The starting design is a 74-residue helical minibinder that lies against its target, the AP complex subunit sigma from Euthyneura, mainly through its second helix.

Target sequence: MILFFLIVNKQGRVRIRRNYQHCEESVREHRDTAVINKCLQRTNKQCNFFSHETMTVVYRKFTTLSLICGVTKEENELAVQELLNVFMDCLVSYFQNVSELDIVYNMERVYMILDEVIVNGSAAFTSKERVLIPLQLLDAGS

Starting binder: SDDDAENVNPAEFNEEELQDLIDELVATQEELLALRAAGPGAPNYYYRRRRLRRRIRRLLLIIRRIAAYLAAQQ

The predicted pose of the binder on its target:
Amino acid sequence: MILFFLIVNKQGRVRIRRNYQHCEESVREHRDTAVINKCLQRTNKQCNFFSHETMTVVYRKFTTLSLICGVTKEENELAVQELLNVFMDCLVSYFQNVSELDIVYNMERVYMILDEVIVNGSAAFTSKERVLIPLQLLDAGS
Amino acid sequence: SDDDAENVNPAEFNEEELQDLIDELVATQEELLALRAAGPGAPNYYYRRRRLRRRIRRLLLIIRRIAAYLAAQQ
Repeated sequence: MILFFLIVNKQGRVRIRRNYQHCEESVREHRDTAVINKCLQRTNKQCNFFSHETMTVVYRKFTTLSLICGVTKEENELAVQELLNVFMDCLVSYFQNVSELDIVYNMERVYMILDEVIVNGSAAFTSKERVLIPLQLLDAGS
Repeated sequence: SDDDAENVNPAEFNEEELQDLIDELVATQEELLALRAAGPGAPNYYYRRRRLRRRIRRLLLIIRRIAAYLAAQQ
């Protein structure tokens, strides 16, 4: 099960967040701070996942942003890495140049993309083309 | 108000202060998205939505000016 998803900047400031498992706000904040700090300290020589308490953290650094996904130990880390790759490809296709400000200026669209690839804590394993159809329809009708 | 955004002096801000404004924009947008998810039946929906949209617009104008200024100083 996917427990949470974050996009953070180089300073560890959260720009996008989804929680798929309910937890108290103070517990969530402590968890997120610890996970973000560990992710920011990792180098390009290290693999893109690590154990944290009862979960596996899968992350990917992209431009000035880090995509961070916490999952249960039963989850396949390689499948979650592919999920992060599909999500990034969708962002690049939609925004052309993905910056922190593109994310923040367009949070509704970013959440629409995210919610197509992760549904109730389950990876949807869909194509970029299928993810972007709802956004294309929304933009055409606006 | 839009006048307040035009009166902001970007030279008075540093990178940390810019990031704090971006945090405020993110929080305000999250509030608007939650209000939209609750729908028009929520208390004072149209008033709250208009107020949040105005706040977001003001923050966007201020942040764009500050970000452009700080980038030009690099």

Every structure and outcome described here is computed, and none has been confirmed by experiment.

Early in helix 2, binder Gln19, Asp20 and Asp23 meet a polar patch made of target Asn9, Arg13 and Arg15. Binder Ile22, Leu25, Val26 and Gln29 cover a more hydrophobic stretch around target Val104, Tyr105 and Met107. Farther along, binder Leu33 rests on target Glu108 and Tyr111, and binder Arg36 pairs with that same glutamate. From helix 3, binder Leu60 and Arg64 lean on target Tyr105.

Each mutant is made from the incumbent, the best design so far, and compared with it. All substitutions are in the binder.

## Mutant 1: Asp20Asn

The Asp20Asn variant is predicted to bind about as well as the incumbent. The salt bridge to target Arg13 becomes a hydrogen bond, and binder Leu33 loses contact with target Glu108. The charge at position 20 seems dispensable, but a tie leaves the incumbent in place.

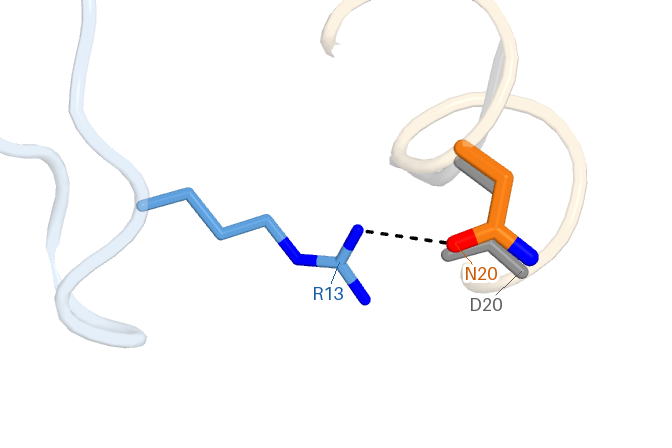
Asp20Asn beside target Arg13, with the old side chain in gray, the new one in orange and the target in blue. Only one of the repeated predictions is pictured each time, with dashes for its possible hydrogen bonds; the description keeps to bonds found in a majority of the models.

## Mutant 2: Asp20Glu

With Asp20Glu in place, the binder roughly matches the incumbent in the prediction. The longer acid only grazes target Arg13, and binder Gln19 loses its backbone hydrogen bond to that residue. Again the salt bridge at position 20 appears to matter little.

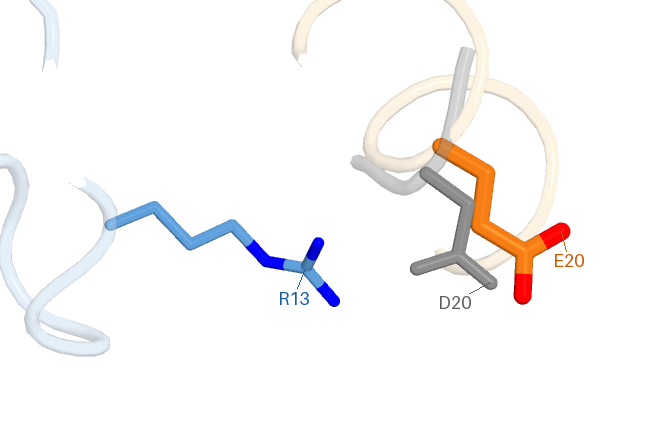
Asp20Glu with target Arg13.

## Mutant 3: Arg36Trp

Swapping in Arg36Trp is expected to weaken binding. Arginine forms a salt bridge with target Glu108, which tryptophan hardly reaches, and binder Leu33 also comes off that glutamate. The bulky ring may disturb nearby packing while adding none of its own.

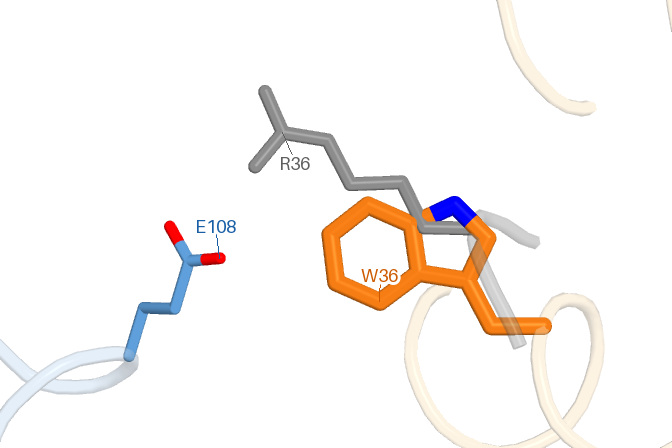
Arg36Trp with target Glu108.

## Mutant 4: Leu33Phe

With Leu33Phe, the predicted affinity rises. Phenylalanine keeps leucine's contacts with target Glu108 and Tyr111 and also reaches target Met107, while binder Ile63 settles against target Tyr105. The broad aromatic ring probably covers this surface more fully. This mutant becomes the incumbent.

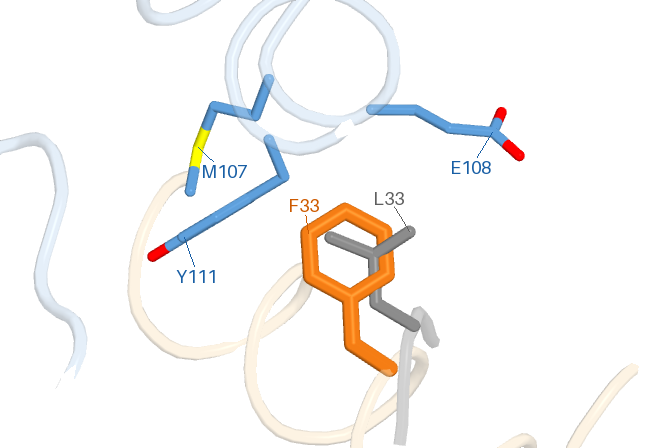
Leu33Phe with target Met107, Glu108 and Tyr111.

## Mutant 5: Val26Tyr

The Val26Tyr variant is predicted to bind far less tightly than the incumbent. In the middle of helix 2, valine touches target Arg15, Val104 and Met107; tyrosine trades Val104 for target Val14. Some contacts form elsewhere, but binder Ile22, Phe33 and Ile63 lose target Val104, Met107 and Tyr105, respectively. The site seems too small for the ring, so the neighbors rearrange.

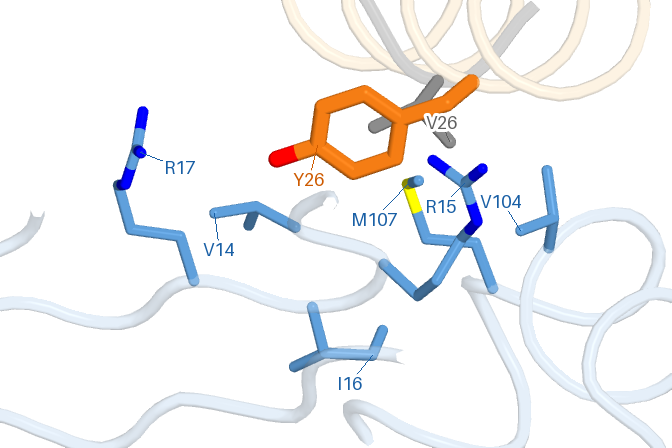
Val26Tyr among target residues including Val14, Arg15, Val104 and Met107.

## Mutant 6: Asp23Glu

With Asp23Glu in place, the modelled binder underperforms the incumbent. Glutamate preserves the salt bridges to target Arg13 and Arg15, but binder Gln19 loses its hydrogen bond to target Asn9 and its hold on target Arg13. One extra methylene may be enough to upset this polar network.

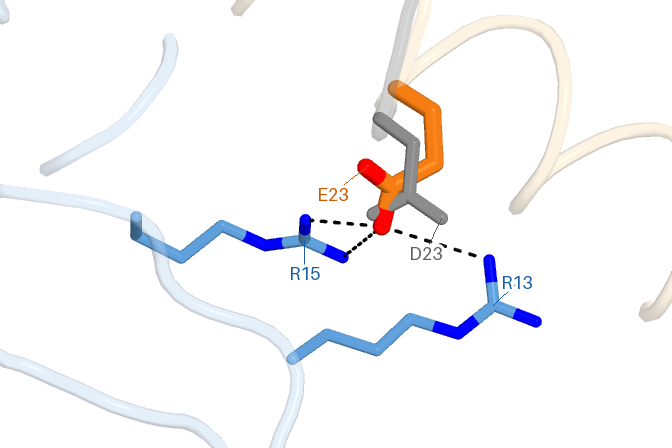
Asp23Glu with target Arg13 and Arg15.

## Mutant 7: Gln29Arg

Swapping in Gln29Arg leaves a weaker predicted binder. Arginine still lies against target Met107 and gains a salt bridge to target Glu108, but gives up glutamine's hydrogen bond to the backbone of target Val104. Binder Leu25 and Val26 also lose that valine. The new ion pairs, including one between binder Glu30 and target Arg17, apparently cannot repay these central losses.

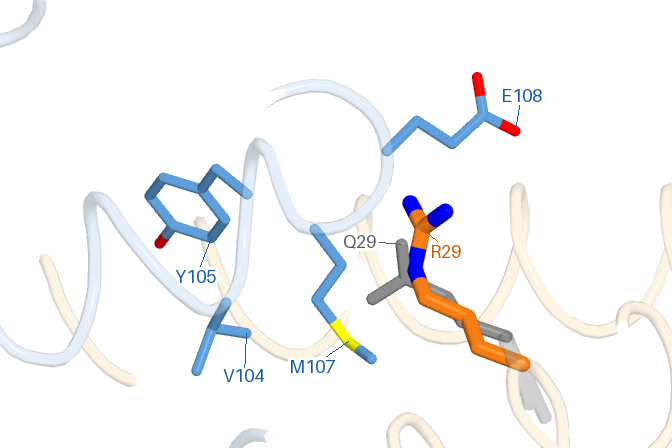
Gln29Arg with target Val104, Tyr105, Met107 and Glu108.

## Mutant 8: Ile22Phe

With Ile22Phe, the computed affinity falls sharply. Isoleucine nestles against target Arg15 and Val104, whereas the mutant cannot be placed reliably on the target. There are no new contacts to interpret, though a rigid ring may simply be too large here.

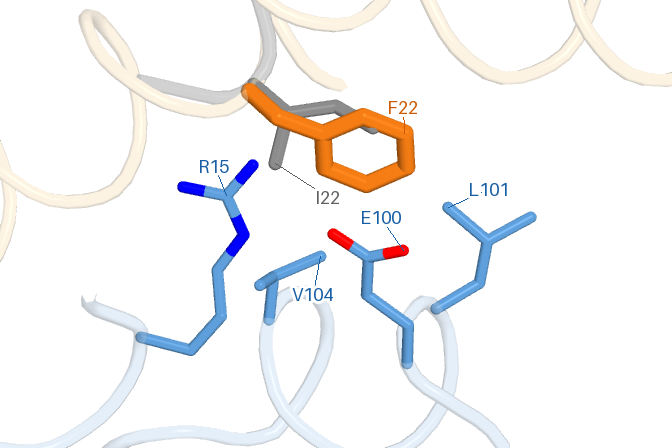
Ile22Phe laid onto the incumbent's pose, with target Arg15, Glu100, Leu101 and Val104.

## Mutant 9: Ile63Val

The Ile63Val variant is expected to bind more tightly than the incumbent. This helix 3 residue loses one carbon and touches target Tyr105 both before and after, so the contacts do not explain the gain. The incumbent is now Leu33Phe + Ile63Val.

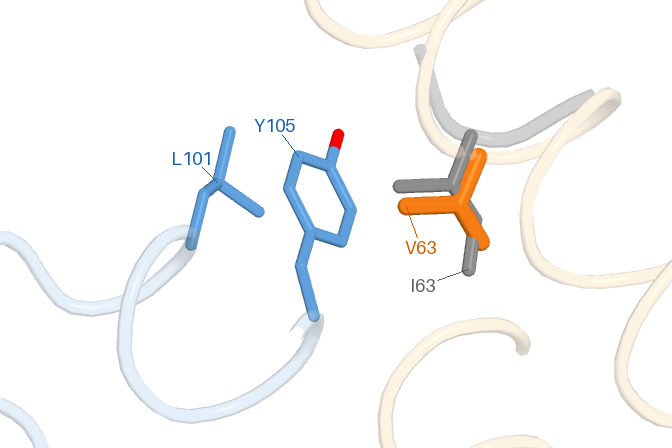
Ile63Val with target Leu101 and Tyr105.

## Mutant 10: Asp23Trp

With Asp23Trp in place, the binder is predicted to fall far short of the incumbent. Both salt bridges, to target Arg13 and Arg15, disappear, and tryptophan lies against target Arg17. The binder shifts, gaining some hydrophobic contacts but breaking polar ones made by its Gln19 and Asp20. Aspartate seems to hold this end of the helix in register.

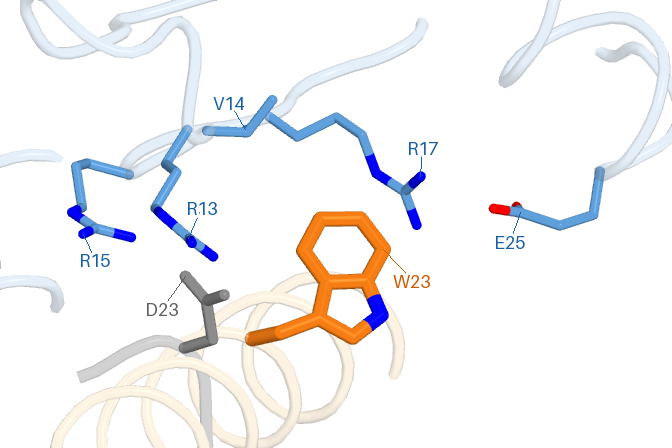
Asp23Trp with target Arg13, Val14, Arg15, Arg17 and Glu25.

## Mutant 11: Ile22Lys

Swapping in Ile22Lys is expected to leave a much weaker binder. Once more, replacing the isoleucine yields no dependable bound arrangement. Lysine would bring a positive charge near target Arg15 and the nonpolar target Val104. Together with Ile22Phe, this suggests that the site needs a compact hydrophobic residue.

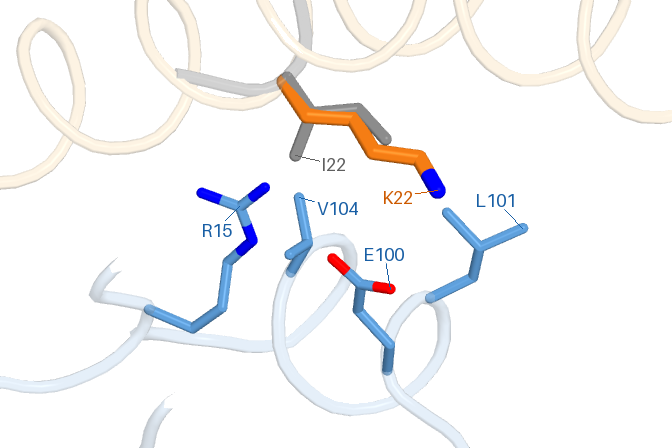
Ile22Lys laid onto the incumbent's pose, with target Arg15, Glu100, Leu101 and Val104.

## Mutant 12: Asp23Val

With Asp23Val, the predicted affinity drops steeply. Where aspartate bridges two target arginines, valine finds no lasting partner. The binder shifts, and its Gln19 and Asp20 again lose polar contacts. Since a small residue also does great harm, the missing carboxylate is a likelier cause than bulk alone.

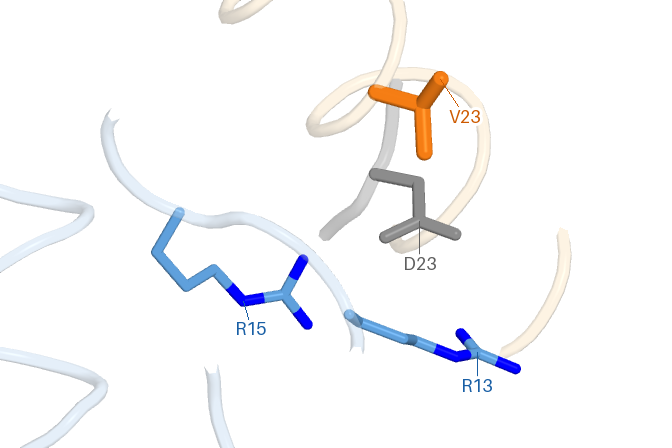
Asp23Val with target Arg13 and Arg15.

## Mutant 13: Ala67Tyr

The Ala67Tyr variant is predicted to bind less tightly than the incumbent. On helix 3, alanine only brushes target Leu101, while tyrosine makes full contact with it. However, binder Gln19 loses its backbone hydrogen bond to target Arg13, so the added packing may come at the expense of fit elsewhere.

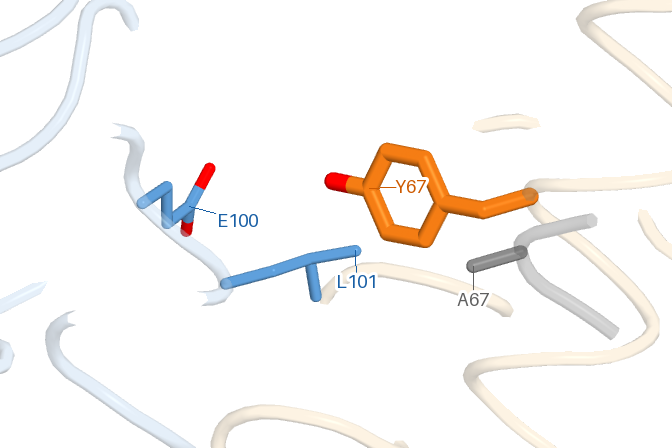
Ala67Tyr with target Glu100 and Leu101.

## Mutant 14: Glu12Asp

With Glu12Asp in place, the modelled binder about matches the incumbent. Neither acid makes a lasting target contact from this loop, which probably explains the tie. Binder Glu12 stays.

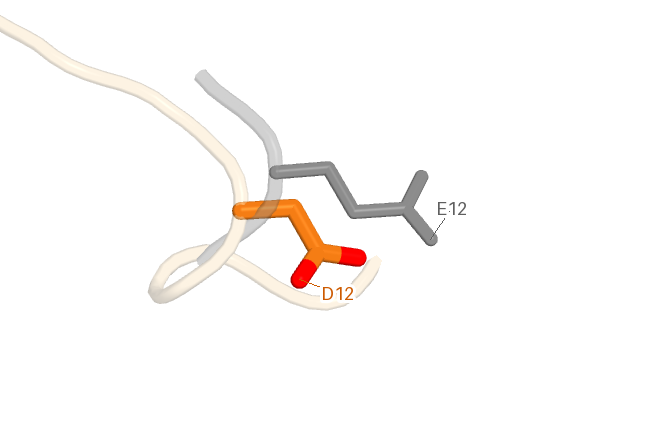
Glu12Asp, with no target residue near enough to draw.

## Mutant 15: Leu60Met

Swapping in Leu60Met gives a stronger predicted binder. Methionine keeps leucine's contact with target Tyr105 and adds a backbone hydrogen bond with it. Binder Arg64 gains such a bond too, and binder Leu25 regains the contact it has with this tyrosine in the starting design. The flexible, unbranched side chain may let both helices close around the ring. The incumbent becomes Leu33Phe + Leu60Met + Ile63Val.

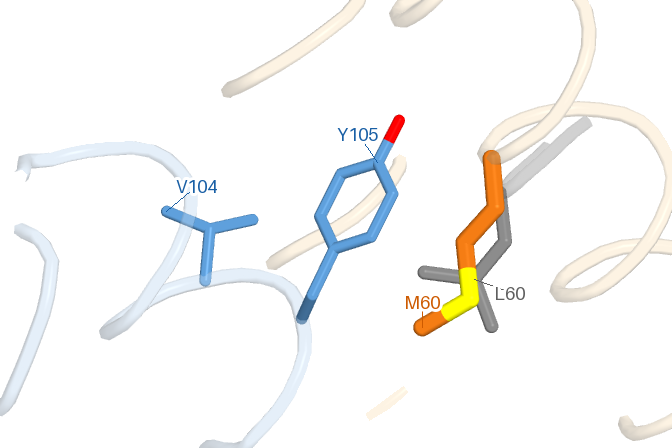
Leu60Met with target Val104 and Tyr105.

## Mutant 16: Val63Ile

With Val63Ile, the computed affinity stays about where it is. Either residue touches target Tyr105. Valine's earlier advantage is not evident alongside binder Met60, so it may depend on its neighbors. The incumbent keeps Val63.

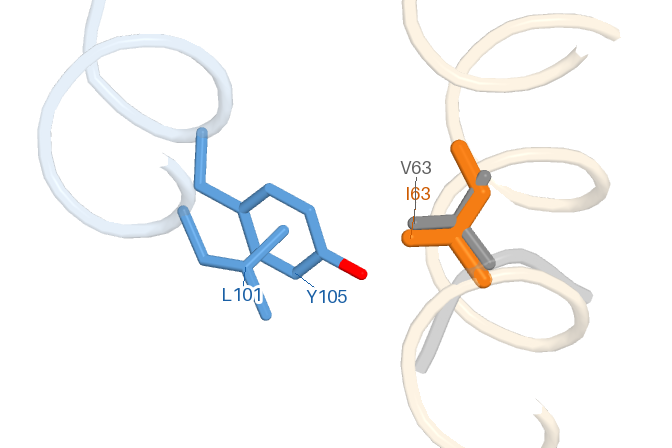
Val63Ile with target Leu101 and Tyr105.

## Mutant 17: Gln29Met

The Gln29Met variant is expected to bind far less tightly than the incumbent. Methionine lies against target Val104 and Met107 but cannot replace glutamine's hydrogen bond to the target backbone. Binder Glu30 loses its hydrogen bond and packing with target Tyr111, and binder Val63 leaves target Tyr105. Both substitutions at position 29 remove the same backbone bond, which suggests that it anchors the helix.

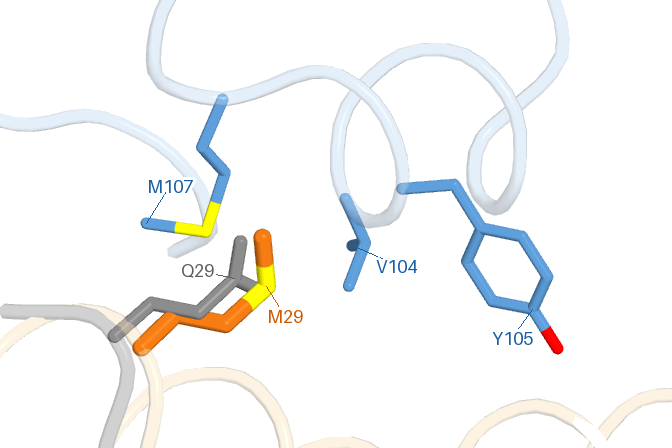
Gln29Met with target Val104, Tyr105 and Met107.

## Mutant 18: Val8Ile

With Val8Ile in place, the binder is predicted to be about level with the incumbent. This loop position has no persistent target contact with either side chain, so the extra carbon presumably has nothing to act on. Binder Val8 stays.

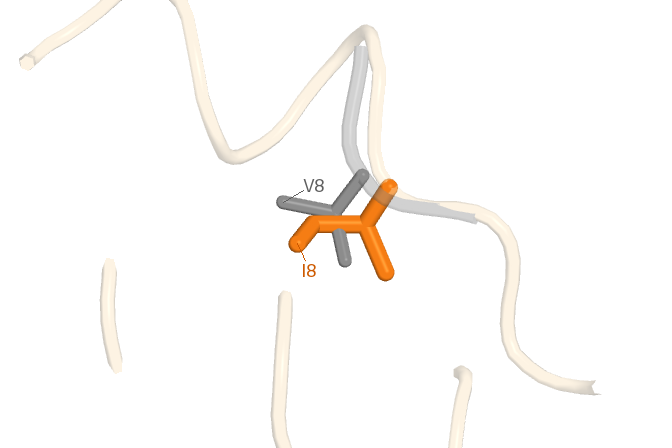
Val8Ile, with no target residue close enough to show.

## Mutant 19: Arg36Glu

Swapping in Arg36Glu leaves a roughly equal predicted binder. The salt bridge to target Glu108 vanishes, and the new glutamate finds no steady partner. Because even charge reversal is tolerated, the cost of Arg36Trp more likely comes from the tryptophan itself than from the lost ion pair. The incumbent is unchanged.

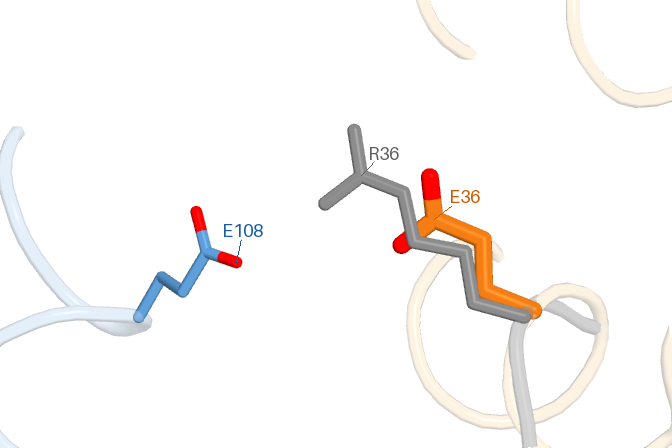
Arg36Glu with target Glu108.

## The final design and what the target favors

The best design is Leu33Phe + Leu60Met + Ile63Val. Its interface is modelled with confidence, and it is predicted to bind far better than the starting design.

Final binder: SDDDAENVNPAEFNEEELQDLIDELVATQEELFALRAAGPGAPNYYYRRRRLRRRIRRLMLIVRRIAAYLAAQQ

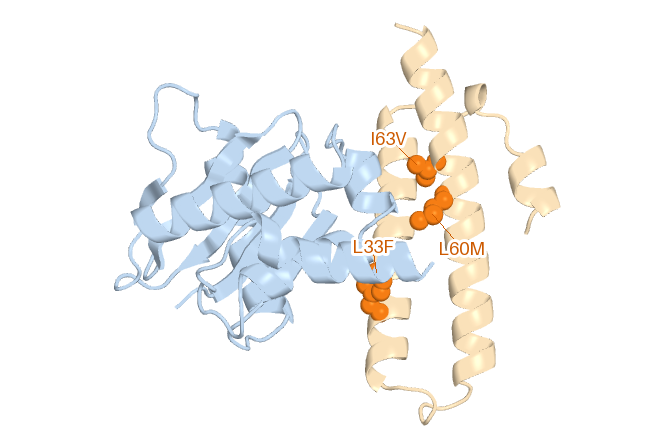
The final complex, with the target in pale blue, the binder in pale orange and the side chains that differ from the start as orange spheres.

The predictions favor a binder whose second helix carries two precise polar anchors: a short acid at position 23 for target Arg13 and Arg15, and a glutamine at position 29 for the backbone of target Val104. Beside them belong compact hydrophobic residues, isoleucine at 22 and valine at 26. Position 33 suits an aromatic ring that spans target Met107, Glu108 and Tyr111. On helix 3, methionine at 60 and valine or isoleucine at 63 suit target Tyr105.

The salt bridges at binder positions 20 and 36 appear optional, and loop positions 8 and 12 accept conservative substitutions. The predictions argue against large aromatic residues at 22, 23, 26, 36 and 67, against lysine at 22, and against lengthening or replacing either polar anchor, even when the substitute offers new contacts of its own.